The starting design was an antibody Fv modelled against the B5 domain of the phenylalanine--tRNA ligase beta subunit from Archaeoglobus fulgidus. All structures and binding effects described here were computed rather than measured, and may be mistaken.

Target sequence: LDVRFMEVDVDEVNSLLGLSLSAEEIKESLEKMRFSCEIEGEKLKVGIPPYRADIMHEWDVIEDVAIGYGYENITP

Starting design: VH: EVQLVESGGGLVQPGRSLRLSCTASGFTFEKYIMSWVRQAPGKGLEWVAEIWDKDQGYHTEYAESVKGRFTISRDDSKSIVYLQMNSLRTEDTALYYCTRINFDYSRSGDDMVTGMDVWGKGTTVTVSS VL: DIQMTQSPSSVSASVGDRVTITCRASQSIINYFNWYQQKPGKAPKLLIYAASTLQSGVPSRFSGSGSGTDFTLTISSLQPEDFASYFCQQMFYVPVTFGGGTKVEME

A model of the two together, with the target as the first chain:
């Protein structure tokens, strides 16, 4: 099985999470969850580990951004 | 036969450098995440670093205790993973294991989880004046 | 970072005893959780991955259970070769973290 790739929009991450993360901060958060991540302008090319069969849509990746960033760092 | 063999350990003074090597055989090396785990005498296990496979861009991650001092790298053509250890401290004294992280693609959903399924015998690093 | 709190730190037991070891993660790790066995002078050996799946070659007297934050390793009938140290591990989050270990020793 090969790594799957998915585009993730910086603005979509921030809209859904209610944050103002930079592309670099999103990349770091995803790398803590073992996603590979390349910044391509206002989007990220995200490599999904083959064992993450639960990742099906952009918003699944965005959820893992929140996890990697740390829920304690997300304050309403 | 899947095998990992570490080398390069020794006795060094604090502040010096040492390079560990881990030679892999019996599997498609470039498809696996490789990792170093250390164990101080009489202590538990501490993850040190990992380097991802080629398809994930060879990304590296480090324990906070070694970040900035240690560098993990790999040479897929030789099936070798390295750990360059700079600015060594006495608390780096440990047995260093090379490990492979296995993917179990036969499972679905959240049960598709990896573990460190192959370990070398380790190479000892002693940092002492 | 995810802390793995393993208990007890040691167990004195006899052959044939049921031994239970627990491990708690400071945050949910779903089932990205593993158990390792380590005998003196040897490298760790993977026993259980995905919280409950036995690694190939591991005797059926070993079992794992749990998900989320609370995990248990059970040895249903302790054998002489099972006197060893056991470590839990999460691999959901980088950095990878291990529990402090449980030494199972002869009573």
């Amino acid at each position: 099985l090969d790594v799957r790739f998915m585009e993730v929009d910086v603005d979509e991450v921030n809209s859904l999470l209610g944050l103002s993360l930079s592309a670099e901060e999103i990349k770091e958060s995803l790398e803590k969850m073992r996603f590979s991540c390349e910044i391509e302008g206002e989007k990220l090319k995200v490599g999904i580990p083959p064992y993450r069969a639960d990742i099906m849509h952009e918003w699944d990746v965005i959820e893992d951004v929140a996890i990697g960033y740390g829920y304690e760092n997300i304050t309403p | 036969e899947v095998q990992l063999v570490e080398s390069g350990g020794g006795l060094v003074q604090p502040g010096r450098s040492l390079r560990l090597s881990c030679t892999a055989s019996g599997f498609t090396f470039e498809k696996y995440i490789m990792s170093w785990v250390r164990q101080a005498p009489g202590k538990g296990l501490e993850w040190v670093a990992e380097i991802w496979d080629k398809d994930q861009g060879y990304h590296t991650e480090y324990a906070e205790s070694v970040k900035g001092r240690f560098t993990i790298s790999r040479d897929d053509s030789k099936s070798i993973v390295y750990l360059q250890m700079n600015s060594l401290r006495t608390e780096d004294t440990a047995l260093y294991y090379c490990t492979r992280i296995n993917f179990d693609y036969s499972r679905s959903g959240d049960d598709m989880v990896t573990g460190m399924d192959v370990w070398g015998k380790g190479t000892t690093v002693t940092v002492s004046s | 970072d995810i802390q793995m709190t393993q208990s007890p730190s040691s167990v004195s037991a006899s052959v044939g005893d049921r031994v239970t070891i627990t491990c708690r993660a400071s945050q949910s790790i779903i089932n990205y959780f593993n158990w390792y066995q380590q005998k003196p002078g040897k490298a760790p050996k993977l026993l259980i991955y995905a919280a409950s799946t036995l690694q190939s070659g591991v005797p059926s007297r070993f079992s794992g259970s749990g998900s989320g934050t609370d995990f248990t390793l059970t040895i249903s009938s302790l054998q002489p070769e099972d006197f060893a140290s056991y470590f839990c591990q999460q691999m959901f989050y980088v950095p990878v973290t291990f529990g402090g270990g449980t030494k199972v020793e002869m009573e």

With each chain numbered sequentially, heavy-chain E50 formed a salt bridge with target R34, while heavy-chain W52 and Q56 lay against the adjoining surface. CDR-H3 and CDR-L1 met the target loop carrying P50 and Y51. CDR-L3 rested on the target's helical residues K32, M33, I67 and G68.

## Step 1: Two light-chain tyrosines

Light-chain Y32H and Y93L came together. Y32 had touched target Y51, while Y93 had lain against target K32, I67 and G68, hydrogen bonding to the backbone of the latter two. The result was a predicted gain, and the variant became the working design.

H32 made no steady contact, and L93 settled against target K32 and M33. A smaller aliphatic group may have suited this helical surface, although neither mutation was tested alone.

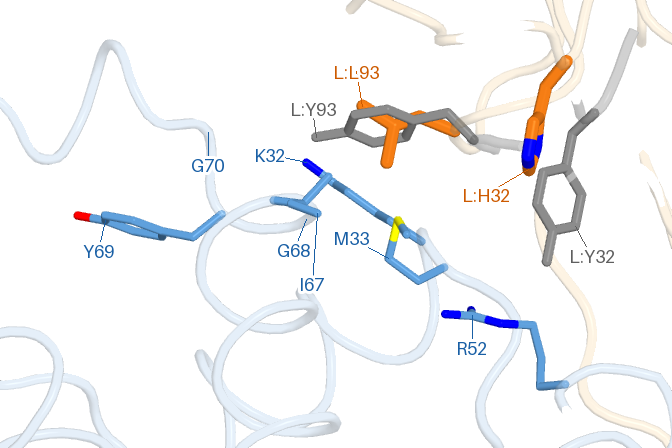
Light-chain Y93L and Y32H, with old side chains gray, new ones orange, and target residues including K32, M33 and I67 blue. These views use one predicted model apiece and draw its polar contacts as dashes; a bond that most other predictions lack is treated as absent in the text.

## Step 2: Heavy-chain 103 and 110

Heavy-chain F103W enlarged a ring that touched target Y51, and heavy-chain D110S replaced an acid with no steady partner. Computed binding went down, so neither was kept.

W103 still met target Y51 and S110 grazed target D54, while heavy-chain Q56 lost its packing against target S36. These small changes did not clearly explain the loss.

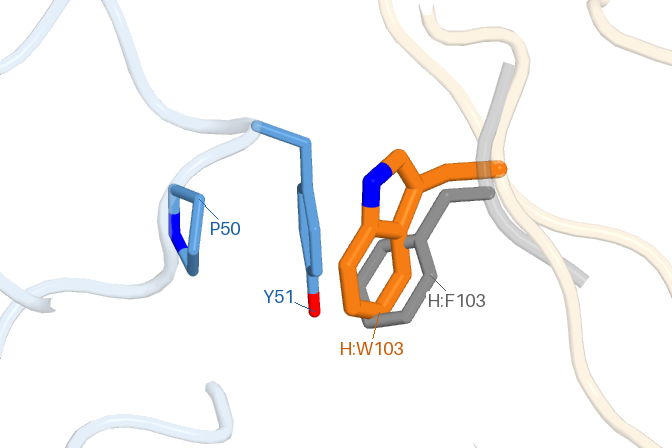
Heavy-chain F103W beside target P50 and Y51.

## Step 3: Isoleucine at heavy-chain 56

Heavy-chain Q56I replaced a glutamine that touched target V3 and S36 and hydrogen bonded to the serine. The variant ranked worse than the working design.

Isoleucine retained only the contact with target V3. Its side chain cannot bond to a hydroxyl, which probably accounted for the cost.

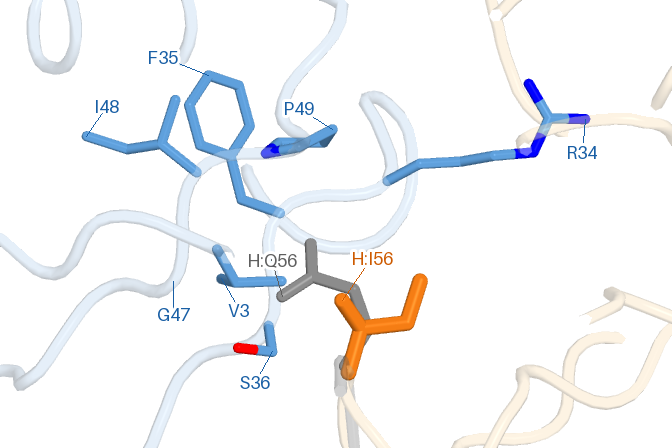
Heavy-chain Q56I near target V3 and S36.

## Step 4: Arginine and glycine

Heavy-chain E50R reversed the charge facing target R34. Alongside it, light-chain V94G removed a side chain touching target K32 and R34, at a residue whose backbone bonded to that of K32. A large predicted loss followed.

The variant could not be placed reliably. Repulsion between arginines was a plausible cause, though glycine may also have loosened CDR-L3.

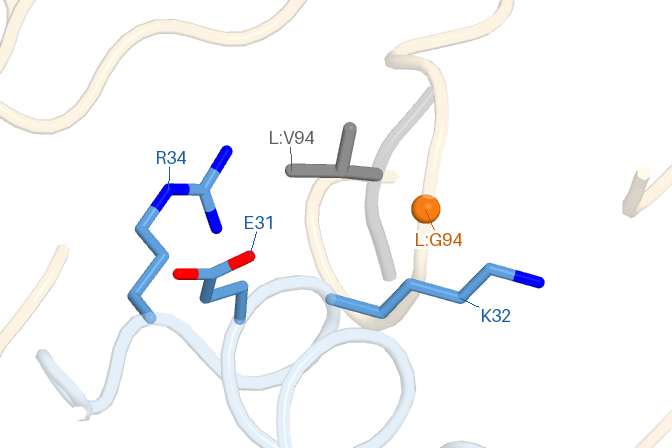
Light-chain V94G, laid onto the earlier design's pose, near target E31, K32 and R34.

## Step 5: Asparagine at light-chain 94

Light-chain V94N put an amide where valine had met target K32 and R34. The predicted effect was negative, and valine stayed.

N94 preserved the contacts with target K32 but traded packing against target R34 for a hydrogen bond. Heavy-chain Q56 also lost its packing against target S36. The new bond may not have repaid the cost of stripping water from the amide.

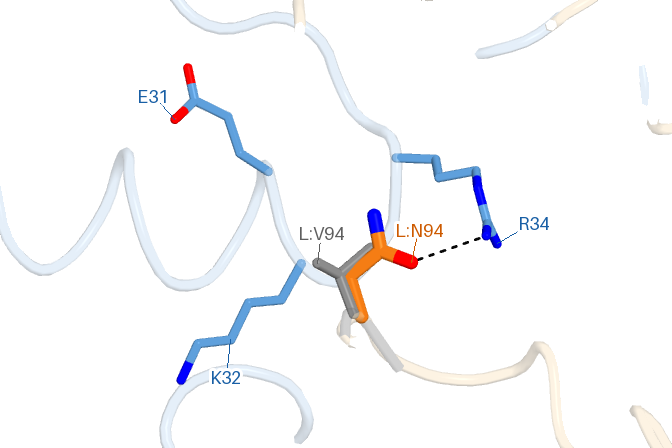
Light-chain V94N with target E31, K32 and R34.

## Step 6: Heavy-chain 52 and 112

Heavy-chain W52Y and M112Y introduced two tyrosines. W52 had spanned target E31, R34, F35 and S36, and M112 had touched target Y51. This variant was expected to be a weaker binder.

Y112 added target R52, but Y52 reached only target R34, and heavy-chain Q56 lost its hold on target S36. Reduced coverage by the smaller ring at heavy-chain 52 seemed the likelier cause, though it was not isolated.

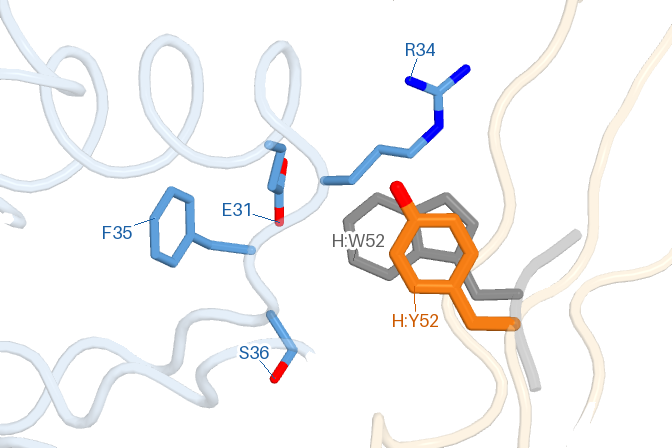
Heavy-chain W52Y against target E31, R34, F35 and S36.

## Step 7: Asparagine and aspartate

Heavy-chain Q56N shortened the side chain bonded to target S36, while light-chain V94D replaced the valine against target K32 and R34. Computed binding went down sharply.

No dependable arrangement emerged. Even beside basic residues, a carboxylate can be costly to bury, and the shorter amide may have added to the penalty.

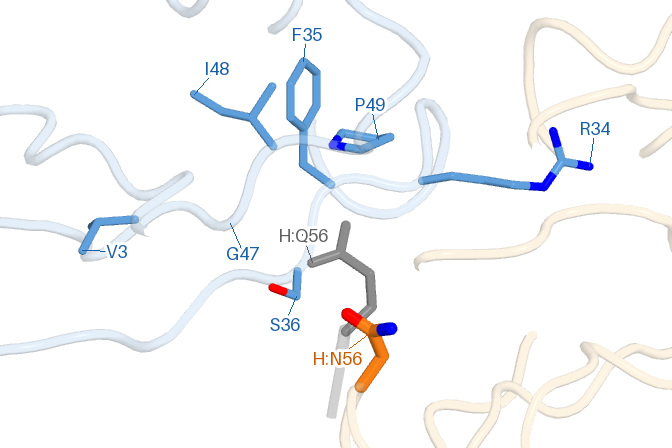
Heavy-chain Q56N near target V3, R34 and S36.

## Step 8: Neighbours in CDR-H2

Heavy-chain D55V and Q56Y changed two residues touching target V3, the second also bonded to target S36. The pair ranked worse and was set aside.

Both still touched target V3. Y56 also met target S36 and P49 and bonded to the backbone of target I48, but lacked the hydrogen bond to S36. The wider contact apparently did not compensate for losing that bond or the aspartate.

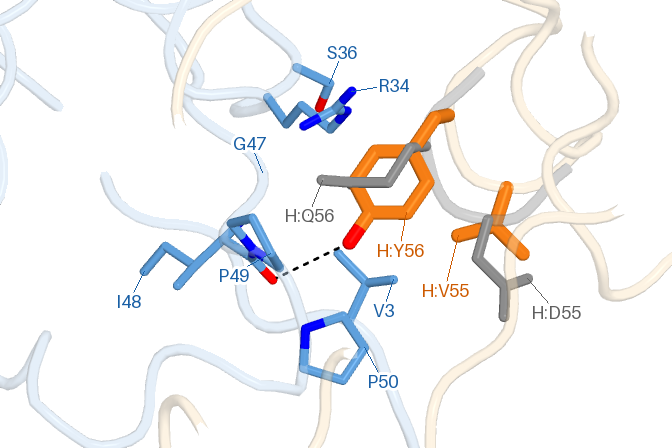
Heavy-chain Q56Y and D55V with target V3, S36, I48 and P49.

## Step 9: Heavy-chain 50 and 56

Heavy-chain E50N neutralized the partner of target R34, and heavy-chain Q56R made the partner of target S36 positive. The predicted effect was strongly negative.

The binding geometry became uncertain. Removing an acid while adding a base probably made CDR-H2 less hospitable to the target's arginine.

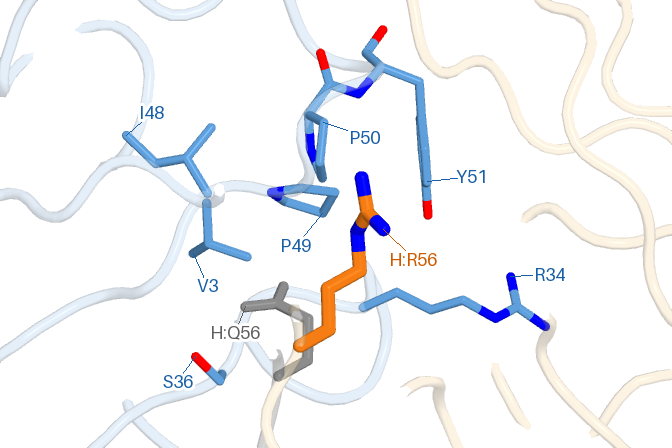
Heavy-chain Q56R, superimposed on the earlier design's pose, near target V3, R34 and S36.

## Step 10: An amide in each chain

Heavy-chain E50Q kept the shape of the residue paired with target R34 but removed its charge. Light-chain Q27N shortened a residue that only brushed target E72. Together they ranked far worse.

No trustworthy pose was found. Because light-chain Q27 had been peripheral, the missing salt bridge was the more likely explanation.

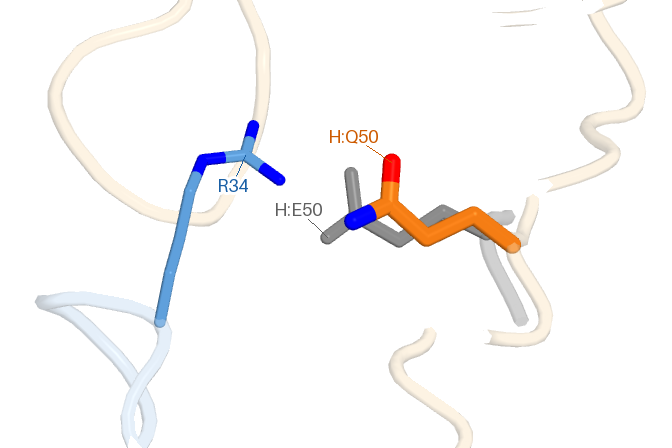
Heavy-chain E50Q beside target R34.

## Step 11: Leucine and tryptophan

Heavy-chain F103L removed a ring from beside target Y51, and light-chain V94W placed one where valine had touched target K32 and R34. The variant was expected to be a much weaker binder.

Its position on the target was unresolved. Tryptophan may have crowded the close backbone approach to target K32, although the leucine could also have contributed.

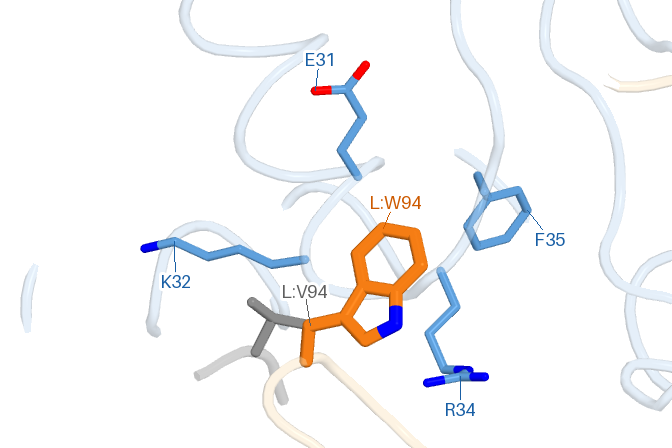
Light-chain V94W among target E31, K32, R34 and F35.

## Step 12: Heavy-chain 56 and 103

Heavy-chain Q56N and F103S shortened two side chains, the first touching target V3 and S36 and the second target Y51. The outcome was a predicted loss, leaving the working design as it had been since step 1.

N56 only skimmed its former partners, S103 had no steady contact, and heavy-chain Y105 lost target L1. Both replacements probably lacked the necessary reach.

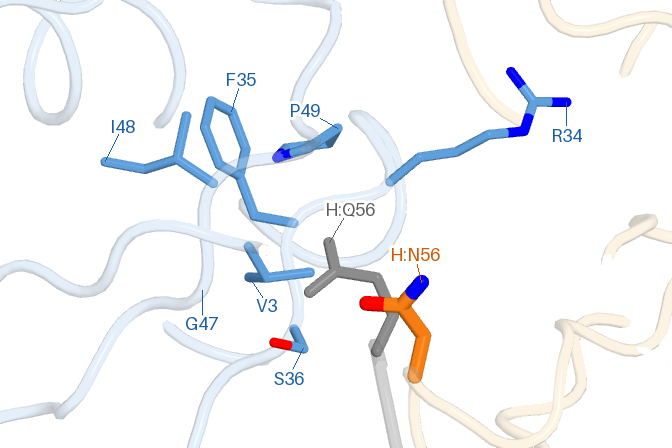
Heavy-chain Q56N with target V3, F35 and S36.

## Step 13: Tyrosine and aspartate

Heavy-chain W52Y was combined with light-chain V94D. The tryptophan had covered target E31 and R34 through S36, and the valine had met target K32 and R34. Computed binding went down steeply.

The complex could not be modelled with confidence. Both mutations had appeared in earlier predicted losses, and together they may have disturbed the enclosure of target R34.

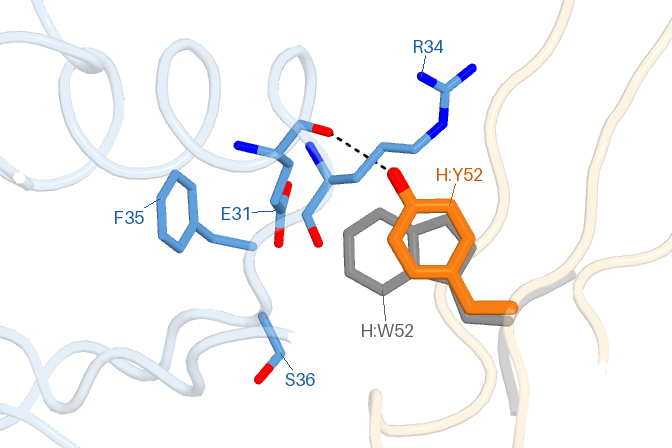
Heavy-chain W52Y near target E31, R34, F35 and S36.

## Step 14: Valine at light-chain 93

Light-chain L93V trimmed the side chain lying against target K32 and M33. The predicted effect was positive, and the mutation joined the working design.

V93 kept both contacts. Heavy-chain M112 gained target P50, light-chain H32 gained target Y51, and light-chain F92 gained target R52. Meanwhile, heavy-chain Q56 lost packing against target V3 and S36, and heavy-chain Y105 lost target L1. The compact valine may have let the Fv settle toward the target's P50 to R52 loop.

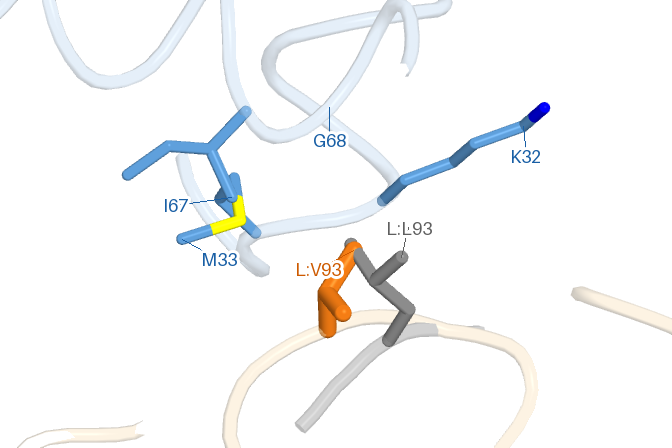
Light-chain L93V against target K32, M33, I67 and G68.

## Step 15: Two valines in CDR-L3

Light-chain V93I enlarged the residue touching target K32 and M33, while light-chain V96S changed one in glancing contact with target R34. The predicted loss was large, and both were dropped.

I93 exchanged target K32 for I67, and S96 still grazed target R34. Heavy-chain Q56 and light-chain V94 regained packing against target V3 and R34, respectively, but the newly gained contacts with target P50 and R52 disappeared. Extra bulk may have reversed the earlier settling, or serine may have weakened the loop's support.

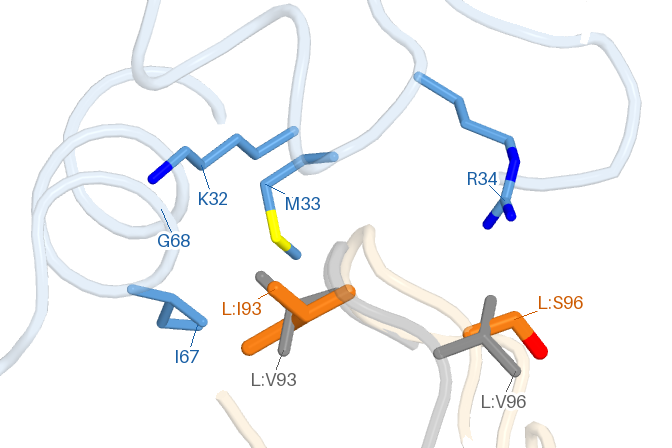
Light-chain V93I and V96S near target K32, M33, R34 and I67.

## What the predictions favored

The best design was that of step 14, carrying light-chain Y32H and Y93V relative to the start. It ranked far better than the starting design, and its interface was predicted with moderate confidence.

Final design: VH: EVQLVESGGGLVQPGRSLRLSCTASGFTFEKYIMSWVRQAPGKGLEWVAEIWDKDQGYHTEYAESVKGRFTISRDDSKSIVYLQMNSLRTEDTALYYCTRINFDYSRSGDDMVTGMDVWGKGTTVTVSS VL: DIQMTQSPSSVSASVGDRVTITCRASQSIINHFNWYQQKPGKAPKLLIYAASTLQSGVPSRFSGSGSGTDFTLTISSLQPEDFASYFCQQMFVVPVTFGGGTKVEME

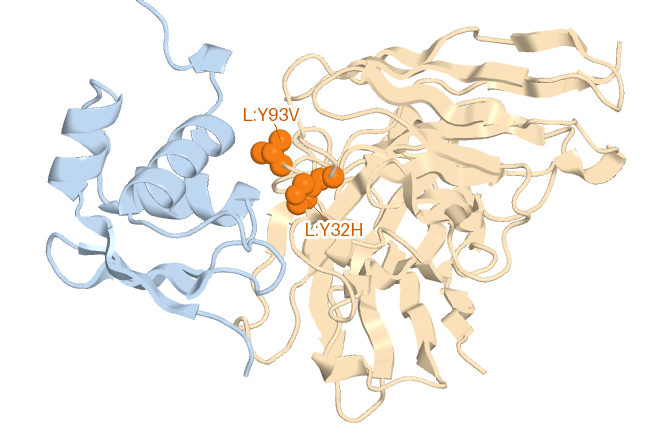
The final complex, with the target pale blue, the binder pale orange, and side chains differing from the start as orange spheres.

The predictions favored a binder organized around target R34, with an acid at heavy-chain 50, a broad tryptophan at heavy-chain 52, and a backbone hydrogen bond from light-chain M91. Glutamine at heavy-chain 56 offered the reach and polarity to bond with target S36. Along target K32 and M33, compact valines were preferred at light-chain 93 and 94, while target Y51 was met by heavy-chain F103, M112 and V113 and light-chain H32.

They disfavored removing the acid at heavy-chain 50, replacing heavy-chain W52, Q56 or F103, and putting glycine, a polar group or a bulky ring at light-chain 94. Most of that evidence came from paired mutations, so the preferences at heavy-chain 56 and light-chain 93 and 94, each also changed alone, had the most direct support.